User: The target is a response regulator transcription factor from Mucilaginibacter, possibly just one domain of it.

Target sequence: MAAKILVIEDDKDILDVLEYVLEDAGYDVITAANGSVLVNINAIKPDVILIDEWLGAEKGSQHCKFLKSTTAMRHIPVVMMSAAMDIEHIADECGADAYIKKPFDIDHVTFITGSLLGNTVSNSCLPV

Starting minibinder: SRARREFVGEIRRRVEAVAGSKDPEDRRLIREINEAIEEYERSPVGSLRAARLFREILRLIQILLFGVAIRRRQQ

Co-folded model of the target and the binder:
Amino acid sequence: MAAKILVIEDDKDILDVLEYVLEDAGYDVITAANGSVLVNINAIKPDVILIDEWLGAEKGSQHCKFLKSTTAMRHIPVVMMSAAMDIEHIADECGADAYIKKPFDIDHVTFITGSLLGNTVSNSCLPV
Amino acid sequence: SRARREFVGEIRRRVEAVAGSKDPEDRRLIREINEAIEEYERSPVGSLRAARLFREILRLIQILLFGVAIRRRQQ
């Protein structure tokens, strides 16, 4: 019924804010502190993944590259999140579908997420 | 409602954790968050005003917590 969003963020406070924001927008939210959750992705079946670039020893962009290189998972839209000044470049290199700079605008988070769900359905060939 | 009480409690706890800050921006954000919470608690559950205040509280707390996280990393 509701679209399912997987959020990977190791800062518990920011993760909780994202969960509130996305739940208020009507999404089912699955949260994780690191990329180990991705071994369960076939059971989770998320419609969008939001992933922070800095996950301690891990880089979210490496997880994004893995997802996009895997035939069964490359269709899932991925949004990269970071305070890094070069996040746009990082997102482009890893194949992410969008990026969000931190600190984020909560309306921008919901807009990007909604656009990716709509883009999955309508594709870019139809003006809206 | 129970969801409203849980939300407000979590925001208040996080604000209290940084209540001793001498940073002028933190003190301003804390004041604005507390005022927004009071207005939120007085707003009818499910009202447009409650929805706007809920989002305003989230906006303010994210800015506060991000600032705190950045300063902790630089120490």
């Amino acid at each position: 019924m509701a679209a399912k969003i997987l959020v990977i963020e190791d800062d518990k406070d920011i993760l909780d804010v994202l969960e509130y924001v996305l739940e208020d927008a009507g999404y089912d939210v699955i949260t994780a502190a690191n990329g180990s959750v991705l071994v369960n992705i076939n059971a989770i079946k998320p419609d969008v993944i939001l992933i922070d670039e800095w996950l301690g020893a891990e880089k979210g962009s490496q997880h994004c590259k893995f997802l996009k290189s895997t035939t069964a998972m490359r269709h899932i839209p991925v949004v990269m999140m970071s305070a890094a000044m070069d996040i746009e470049h990082i997102a482009d290199e890893c194949g992410a579908d969008a990026y969000i700079k931190k600190p984020f605008d909560i309306d921008h988070v919901t807009f990007i997420t909604g656009s990716l769900l709509g883009n999955t359905v309508s594709n870019s060939c139809l003006p809206v | 409602s129970r969801a409203r009480r849980e939300f407000v409690g979590e925001i208040r706890r996080r604000v209290e954790a940084v209540a001793g800050s001498k940073d002028p921006e933190d003190r301003r954000l804390i004041r604005e968050i507390n005022e927004a919470i009071e207005e939120y608690e007085r707003s009818p559950v499910g009202s447009l005003r409650a929805a706007r205040l809920f989002r305003e509280i989230l906006r303010l707390i994210q800015i506060l917590l991000f600032g705190v996280a950045i300063r902790r990393r630089q120490q």

All effects on binding are estimated from modeled structures, and neither has been checked by experiment.

What happens with F to R at position 54 of the binder?

Reply: It is predicted to stabilize the complex. F54, in the binder's third helix, lies against the target's Y20 and D24. Arginine gives up Y20 but forms a salt bridge with D24, which the binder's R55 stops making. A positive side chain probably suits this acidic neighbor better than an aromatic ring does. The mutant becomes the baseline.

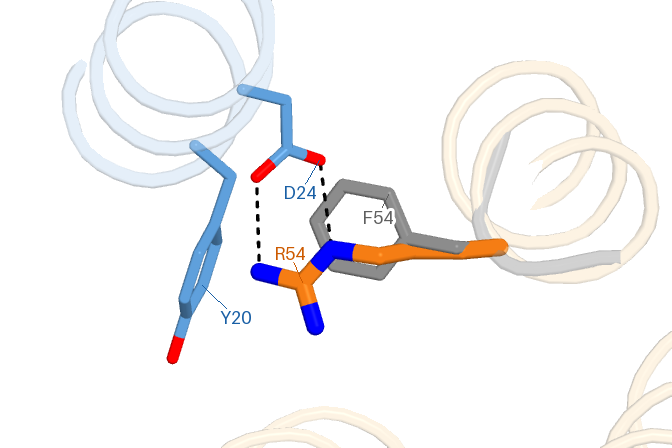
F to R at position 54 beside the target's Y20 and D24, with the old side chain gray, the new one orange and target residues blue. Only one of the repeated predictions is pictured each time, with dashes for its possible hydrogen bonds; some don't hold up in repeat predictions, and the text doesn't count them.

User: What about Q to W at position 62?

Reply: This mutant underperforms in silico. Q62, also in the third helix, touches the target's P103 and F104 and hydrogen bonds to the F104 backbone. Tryptophan keeps that bond, leaves P103 and reaches I14, V17, L18 and I106. The binder's F66 shifts too, losing the target's A83 and gaining I14 and F104. The ring may be too bulky to settle well, despite its wider reach. Q62 stays.

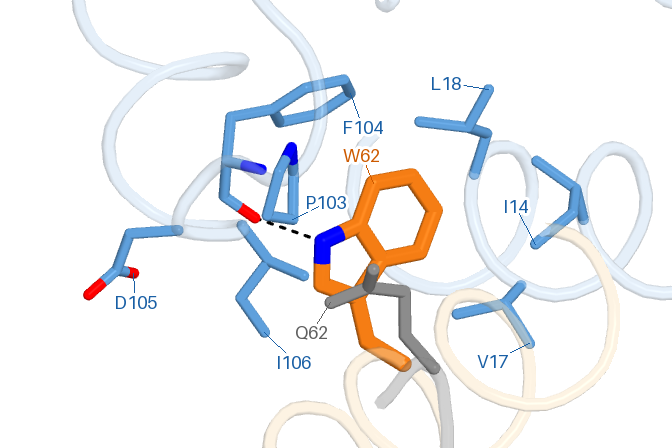
Q to W at position 62, with the target's I14, V17, L18, P103, F104 and I106.

User: And R to K at position 14?

Reply: That is expected to help a great deal, and it enters the baseline. From the first helix, R14 makes salt bridges with the target's D13 and D16 but sits near the positive K12. Lysine keeps the bridges, adds close contact with D13 and avoids K12. Less repulsion is a plausible cause, though the gain is large for so modest a difference.

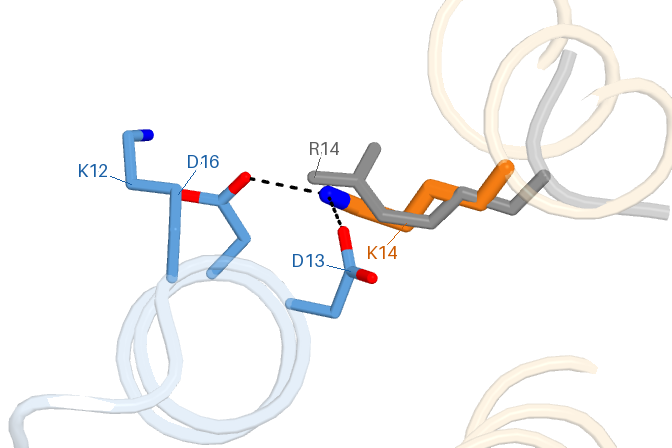
R to K at position 14, with the target's K12, D13 and D16.

User: How does L to W at position 58 fare?

Reply: It is predicted to destabilize the complex severely. L58, in the third helix, rests against Y20 and V21 on a target helix. With tryptophan there is no reliable binding arrangement, so its contacts cannot be described. The leucine may have a close fit that the large ring disrupts, and it is retained.

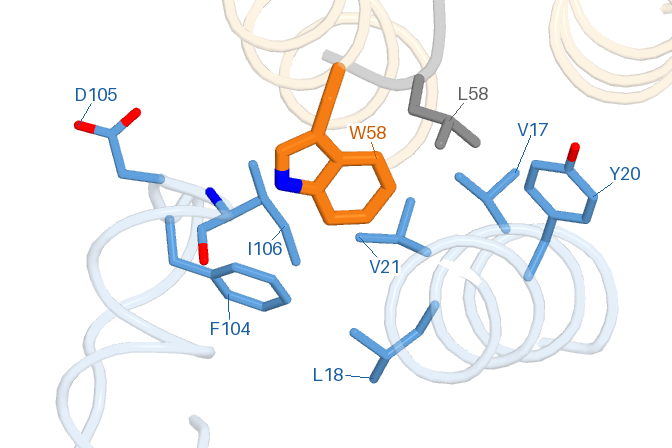
L to W at position 58, with target residues including V17, Y20, V21 and I106.

User: What does E to W at position 10 do?

Reply: It is expected to hurt. E10, in the first helix, sits near the like-charged D16 of the target. Tryptophan hydrogen bonds to D16 and lies against D16, V17 and Y20. However, the binder's K14 loses its contact and salt bridge with D16, which may cost more than the ring supplies. The baseline keeps E10.

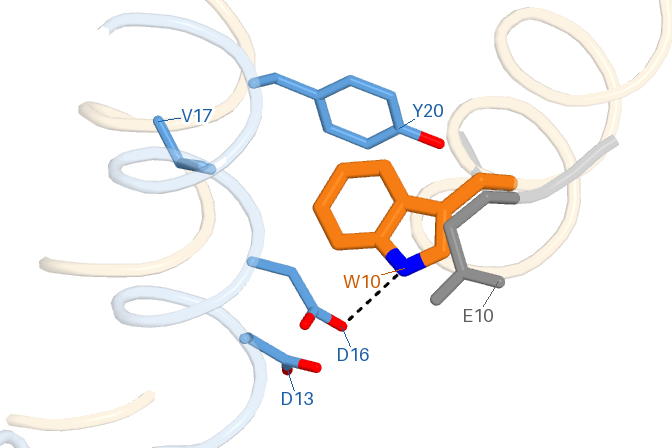
E to W at position 10, with the target's D13, D16, V17 and Y20.

User: What about L to Y at position 58?

Reply: The mutant underperforms badly in silico and is dropped. Where leucine meets the target's Y20 and V21, tyrosine leaves the binder's placement uncertain. As with tryptophan, a poor match in shape is possible, but there are no dependable contacts to confirm it.

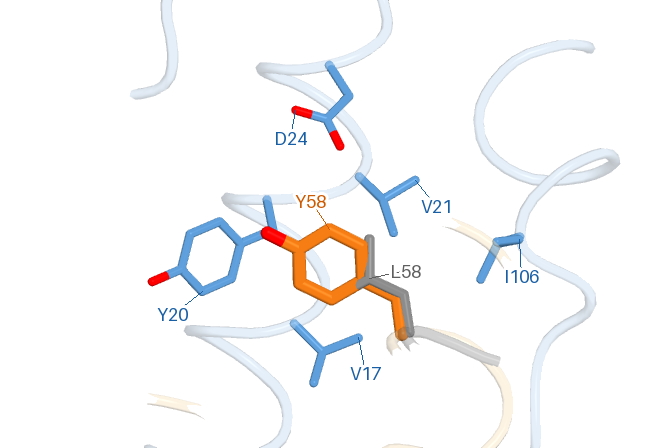
L to Y at position 58, overlaid on the baseline's pose, with the target's V17, Y20, V21, D24 and I106.

User: And L to M at position 58?

Reply: This change is predicted to destabilize the complex strongly, so L58 remains. Methionine preserves the contacts with the target's Y20 and V21 and adds I106, which does not explain the loss. Since it is hydrophobic and similar in volume, leucine's branched shape may be what matters.

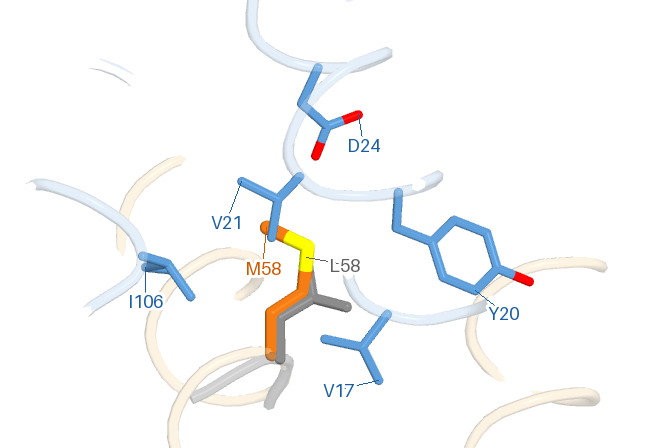
L to M at position 58, with the target's V17, Y20, V21, D24 and I106.

User: What comes of K to L at position 14?

Reply: It is expected to hurt. Leucine still touches the target's D13, but cannot make lysine's salt bridges with D13 and D16. Elsewhere, the binder's I61 gains the target's V17, while Q62 loses V17 and R55 loses I106. This acidic patch appears to favor a positive partner, and K14 stays.

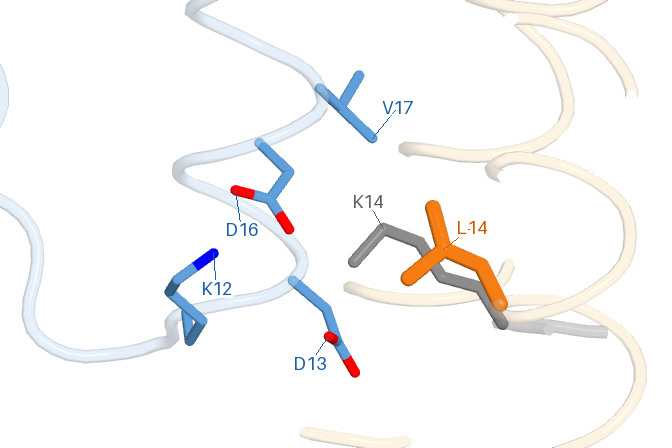
K to L at position 14, with the target's K12, D13, D16 and V17.

User: How about L to Y at position 65?

Reply: It underperforms the baseline in silico and is set aside. Leucine and tyrosine each contact the target's D13 from the third helix, and in the mutant the binder's L58 and I61 also reach the target's V17. Nothing in these contacts accounts for the decline.

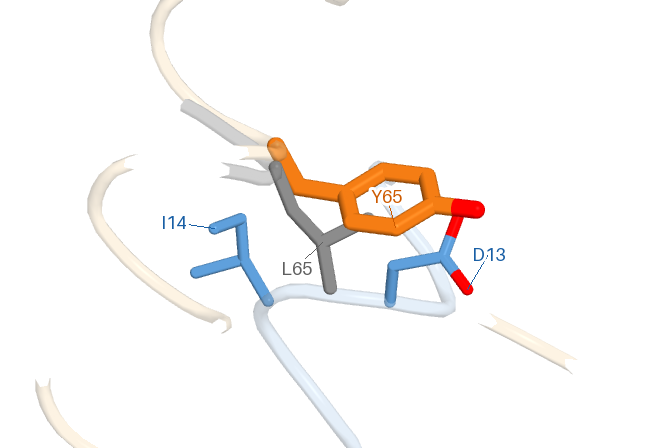
L to Y at position 65, with the target's D13 and I14.

User: What is the effect of F to Q at position 66?

Reply: The change is predicted to stabilize the complex and is carried forward. F66, in the third helix, touches the target's loop residues A83, K102 and P103. Glutamine contacts I14, P103 and F104 instead, and hydrogen bonds to the F104 backbone. An amide can satisfy exposed backbone as phenylalanine cannot, which may explain the gain. The binder's R59 also picks up the target's I106 and a salt bridge with D107, and I61 reaches V17, while Q62 leaves P103.

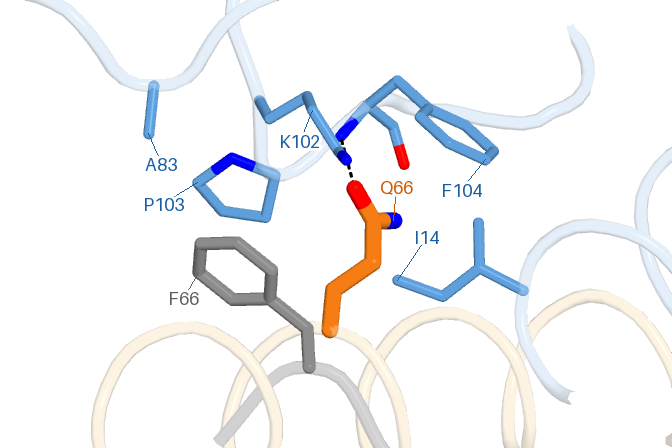
F to Q at position 66, with the target's I14, A83, K102, P103 and F104.

User: And Q to R at position 66?

Reply: That is expected to hurt greatly. Glutamine's fit against the target's I14, P103 and F104 gives way to a complex that cannot be modeled with confidence. Arginine can donate hydrogen bonds too, but it may be too long, or unwelcome near the target's positive K102. Q66 is kept.

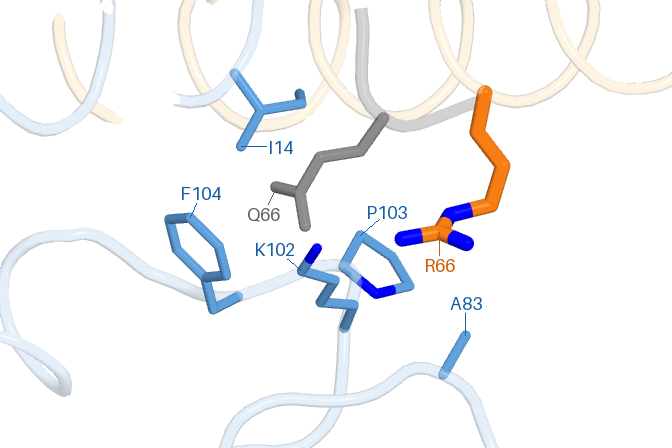
Q to R at position 66, with the target's I14, A83, K102, P103 and F104.

User: What about A to F at position 69?

Reply: In silico, this mutant underperforms. A69, further along the third helix, only grazes the target's D11 and I14. Phenylalanine makes fuller contact with them, while the binder's R73 loses its salt bridge with the target's D10. A large nonpolar ring may sit poorly beside this acidic loop. Alanine stays.

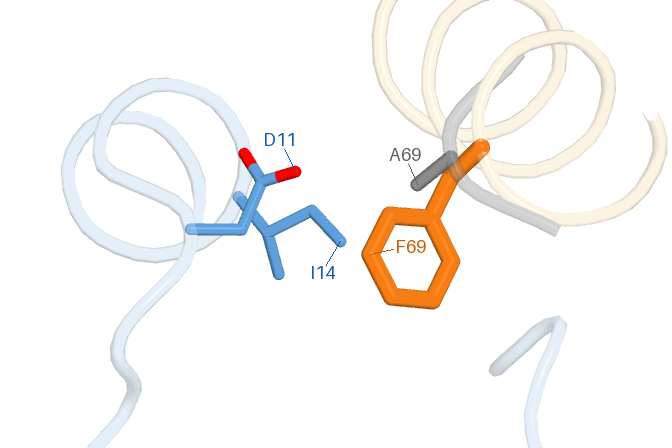
A to F at position 69, with the target's D11 and I14.

User: How does Q to L at position 62 do?

Reply: It outperforms the baseline in silico and replaces it. By now Q62 lies among the target's V17, F104 and I106, with no backbone hydrogen bond. Leucine keeps these neighbors and adds L18, and the binder's L65 gains the target's I14. This hydrophobic patch seems to suit a moderately sized nonpolar side chain better than an amide or the much larger tryptophan.

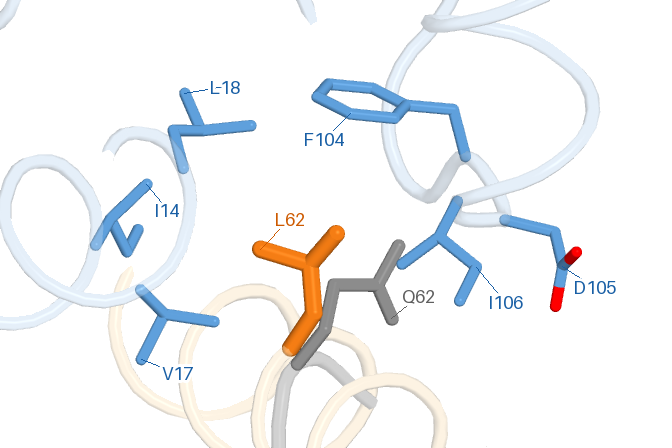
Q to L at position 62, with the target's I14, V17, L18, F104 and I106.

User: What happens with L to F at position 58?

Reply: It is predicted to destabilize the complex, so the baseline holds. Phenylalanine keeps the target's Y20 and V21 and extends to D24 and I106, while the binder's R54 loses its close contact with D24. The setback is smaller than with methionine, so size alone cannot be the rule here. Leucine's particular shape remains the likeliest explanation.

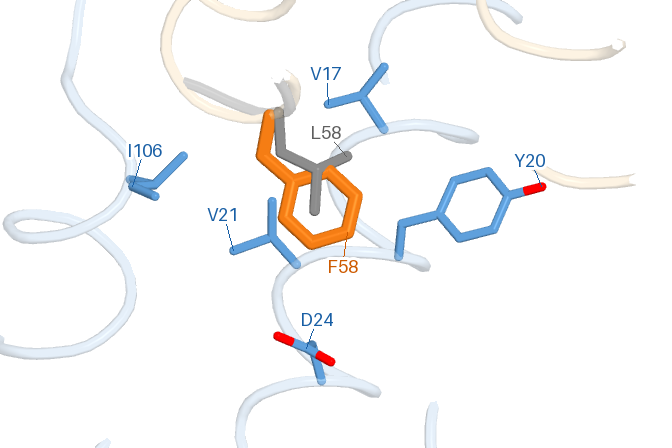
L to F at position 58, with the target's V17, Y20, V21, D24 and I106.

User: And E to R at position 10?

Reply: The mutant performs about the same in silico and is not adopted. Arginine turns the like-charge pairing with the target's D16 into a salt bridge, but loses glutamate's contact with Y20. These effects may cancel, or the bridge may add little because the binder's K14 already engages D16.

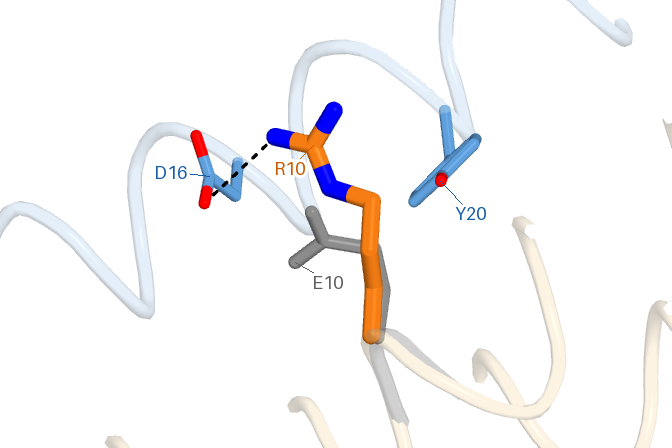
E to R at position 10, with the target's D16 and Y20.

User: What does R to N at position 55 do?

Reply: It is expected neither to help nor to hurt. R55, in the third helix, lies against the target's I106 and forms a salt bridge with D107. Asparagine just brushes I106, and the binder's E10 gains a hydrogen bond to the target's Y20. The lost bridge may be dispensable because the binder's R59 also pairs with D107. R55 remains.

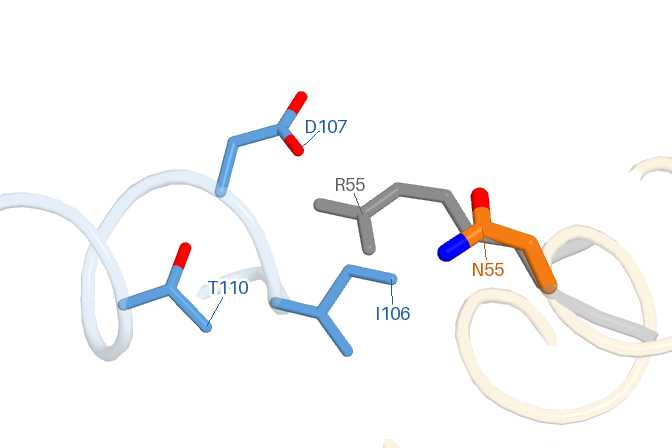
R to N at position 55, with the target's I106, D107 and T110.

User: How about R to I at position 73?

Reply: Predicted stability is essentially unchanged, and the baseline keeps arginine. Near the binder's C terminus, R73 forms salt bridges with the target's D10 and D52 but is also close to the positive K102. Isoleucine makes no lasting contact. Attraction and repulsion may roughly balance here, which also makes the lost D10 bridge a doubtful explanation for the result at position 69.

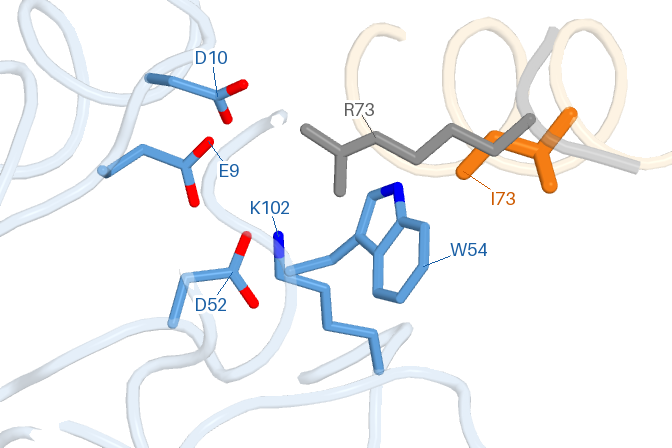
R to I at position 73, with the target's E9, D10, D52, W54 and K102.

User: What about L to D at position 65?

Reply: This change is expected to hurt and is left out. L65 touches the target's D13 and I14, whereas aspartate loses I14 and puts a negative charge beside D13. The binder's K14 trades close contact with D13 and D16 for a hydrogen bond to the D13 backbone, and L62 loses the target's L18. Repulsion probably contributes, though the neutral tyrosine also falls short, suggesting that fit matters too.

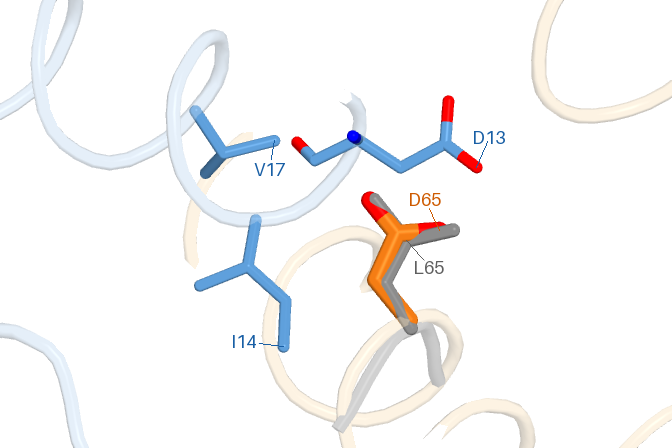
L to D at position 65, with the target's D13, I14 and V17.

User: And R to H at position 73?

Reply: It is on a par with the baseline in silico, so R73 stays. Histidine gives up the salt bridges with the target's D10 and D52, escapes K102 and rests against the target's W54. As with isoleucine, the position appears tolerant.

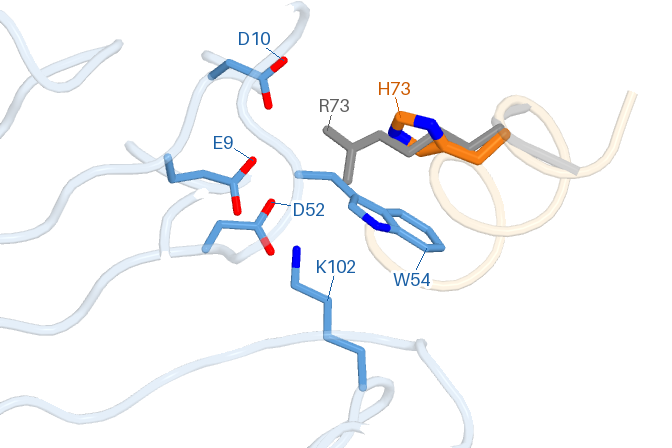
R to H at position 73, with the target's E9, D10, D52, W54 and K102.

User: Which design comes out best overall, and what does this target want from a binder?

Reply: The best design combines F to R at position 54, R to K at position 14, F to Q at position 66 and Q to L at position 62. It far outperforms the starting binder in silico, with a confidently modeled interface.

Final sequence: SRARREFVGEIRRKVEAVAGSKDPEDRRLIREINEAIEEYERSPVGSLRAARLRREILRLILILLQGVAIRRRQQ

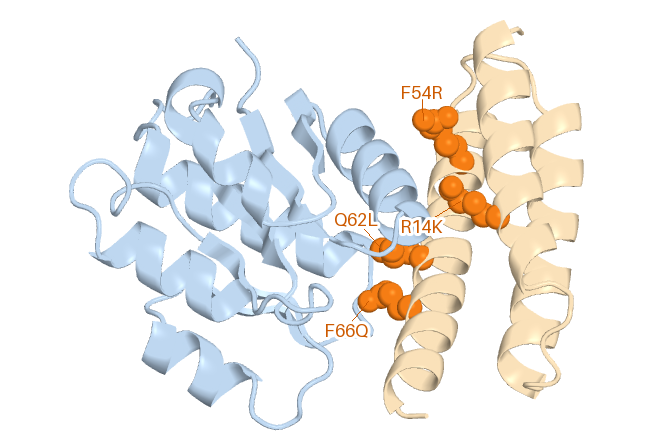
The whole final complex, with the target pale blue, the binder pale orange and the side chains that differ from the start as orange spheres.

The predictions favor a hydrophobic center built from leucines on the binder's third helix. L58 meets the target's Y20 and V21, L62 sits among V17, L18, F104 and I106, and L65 covers D13 and I14. Position 58 is especially demanding, with even methionine predicted to be costly.

Around that center, they favor polar side chains matched to specific partners: lysine at binder position 14 for the target's D13 and D16, arginine at 54 for D24, and glutamine at 66 for the F104 backbone. Positions 55 and 73 tolerate the replacements tried, and 10 accepts either charge.

The predictions argue against aromatic replacements at binder positions 10, 58, 62, 65 and 69, even where these add contacts. They also disfavor arginine at 66, losing the positive charge at 14, and placing an acid at 65 beside the target's D13.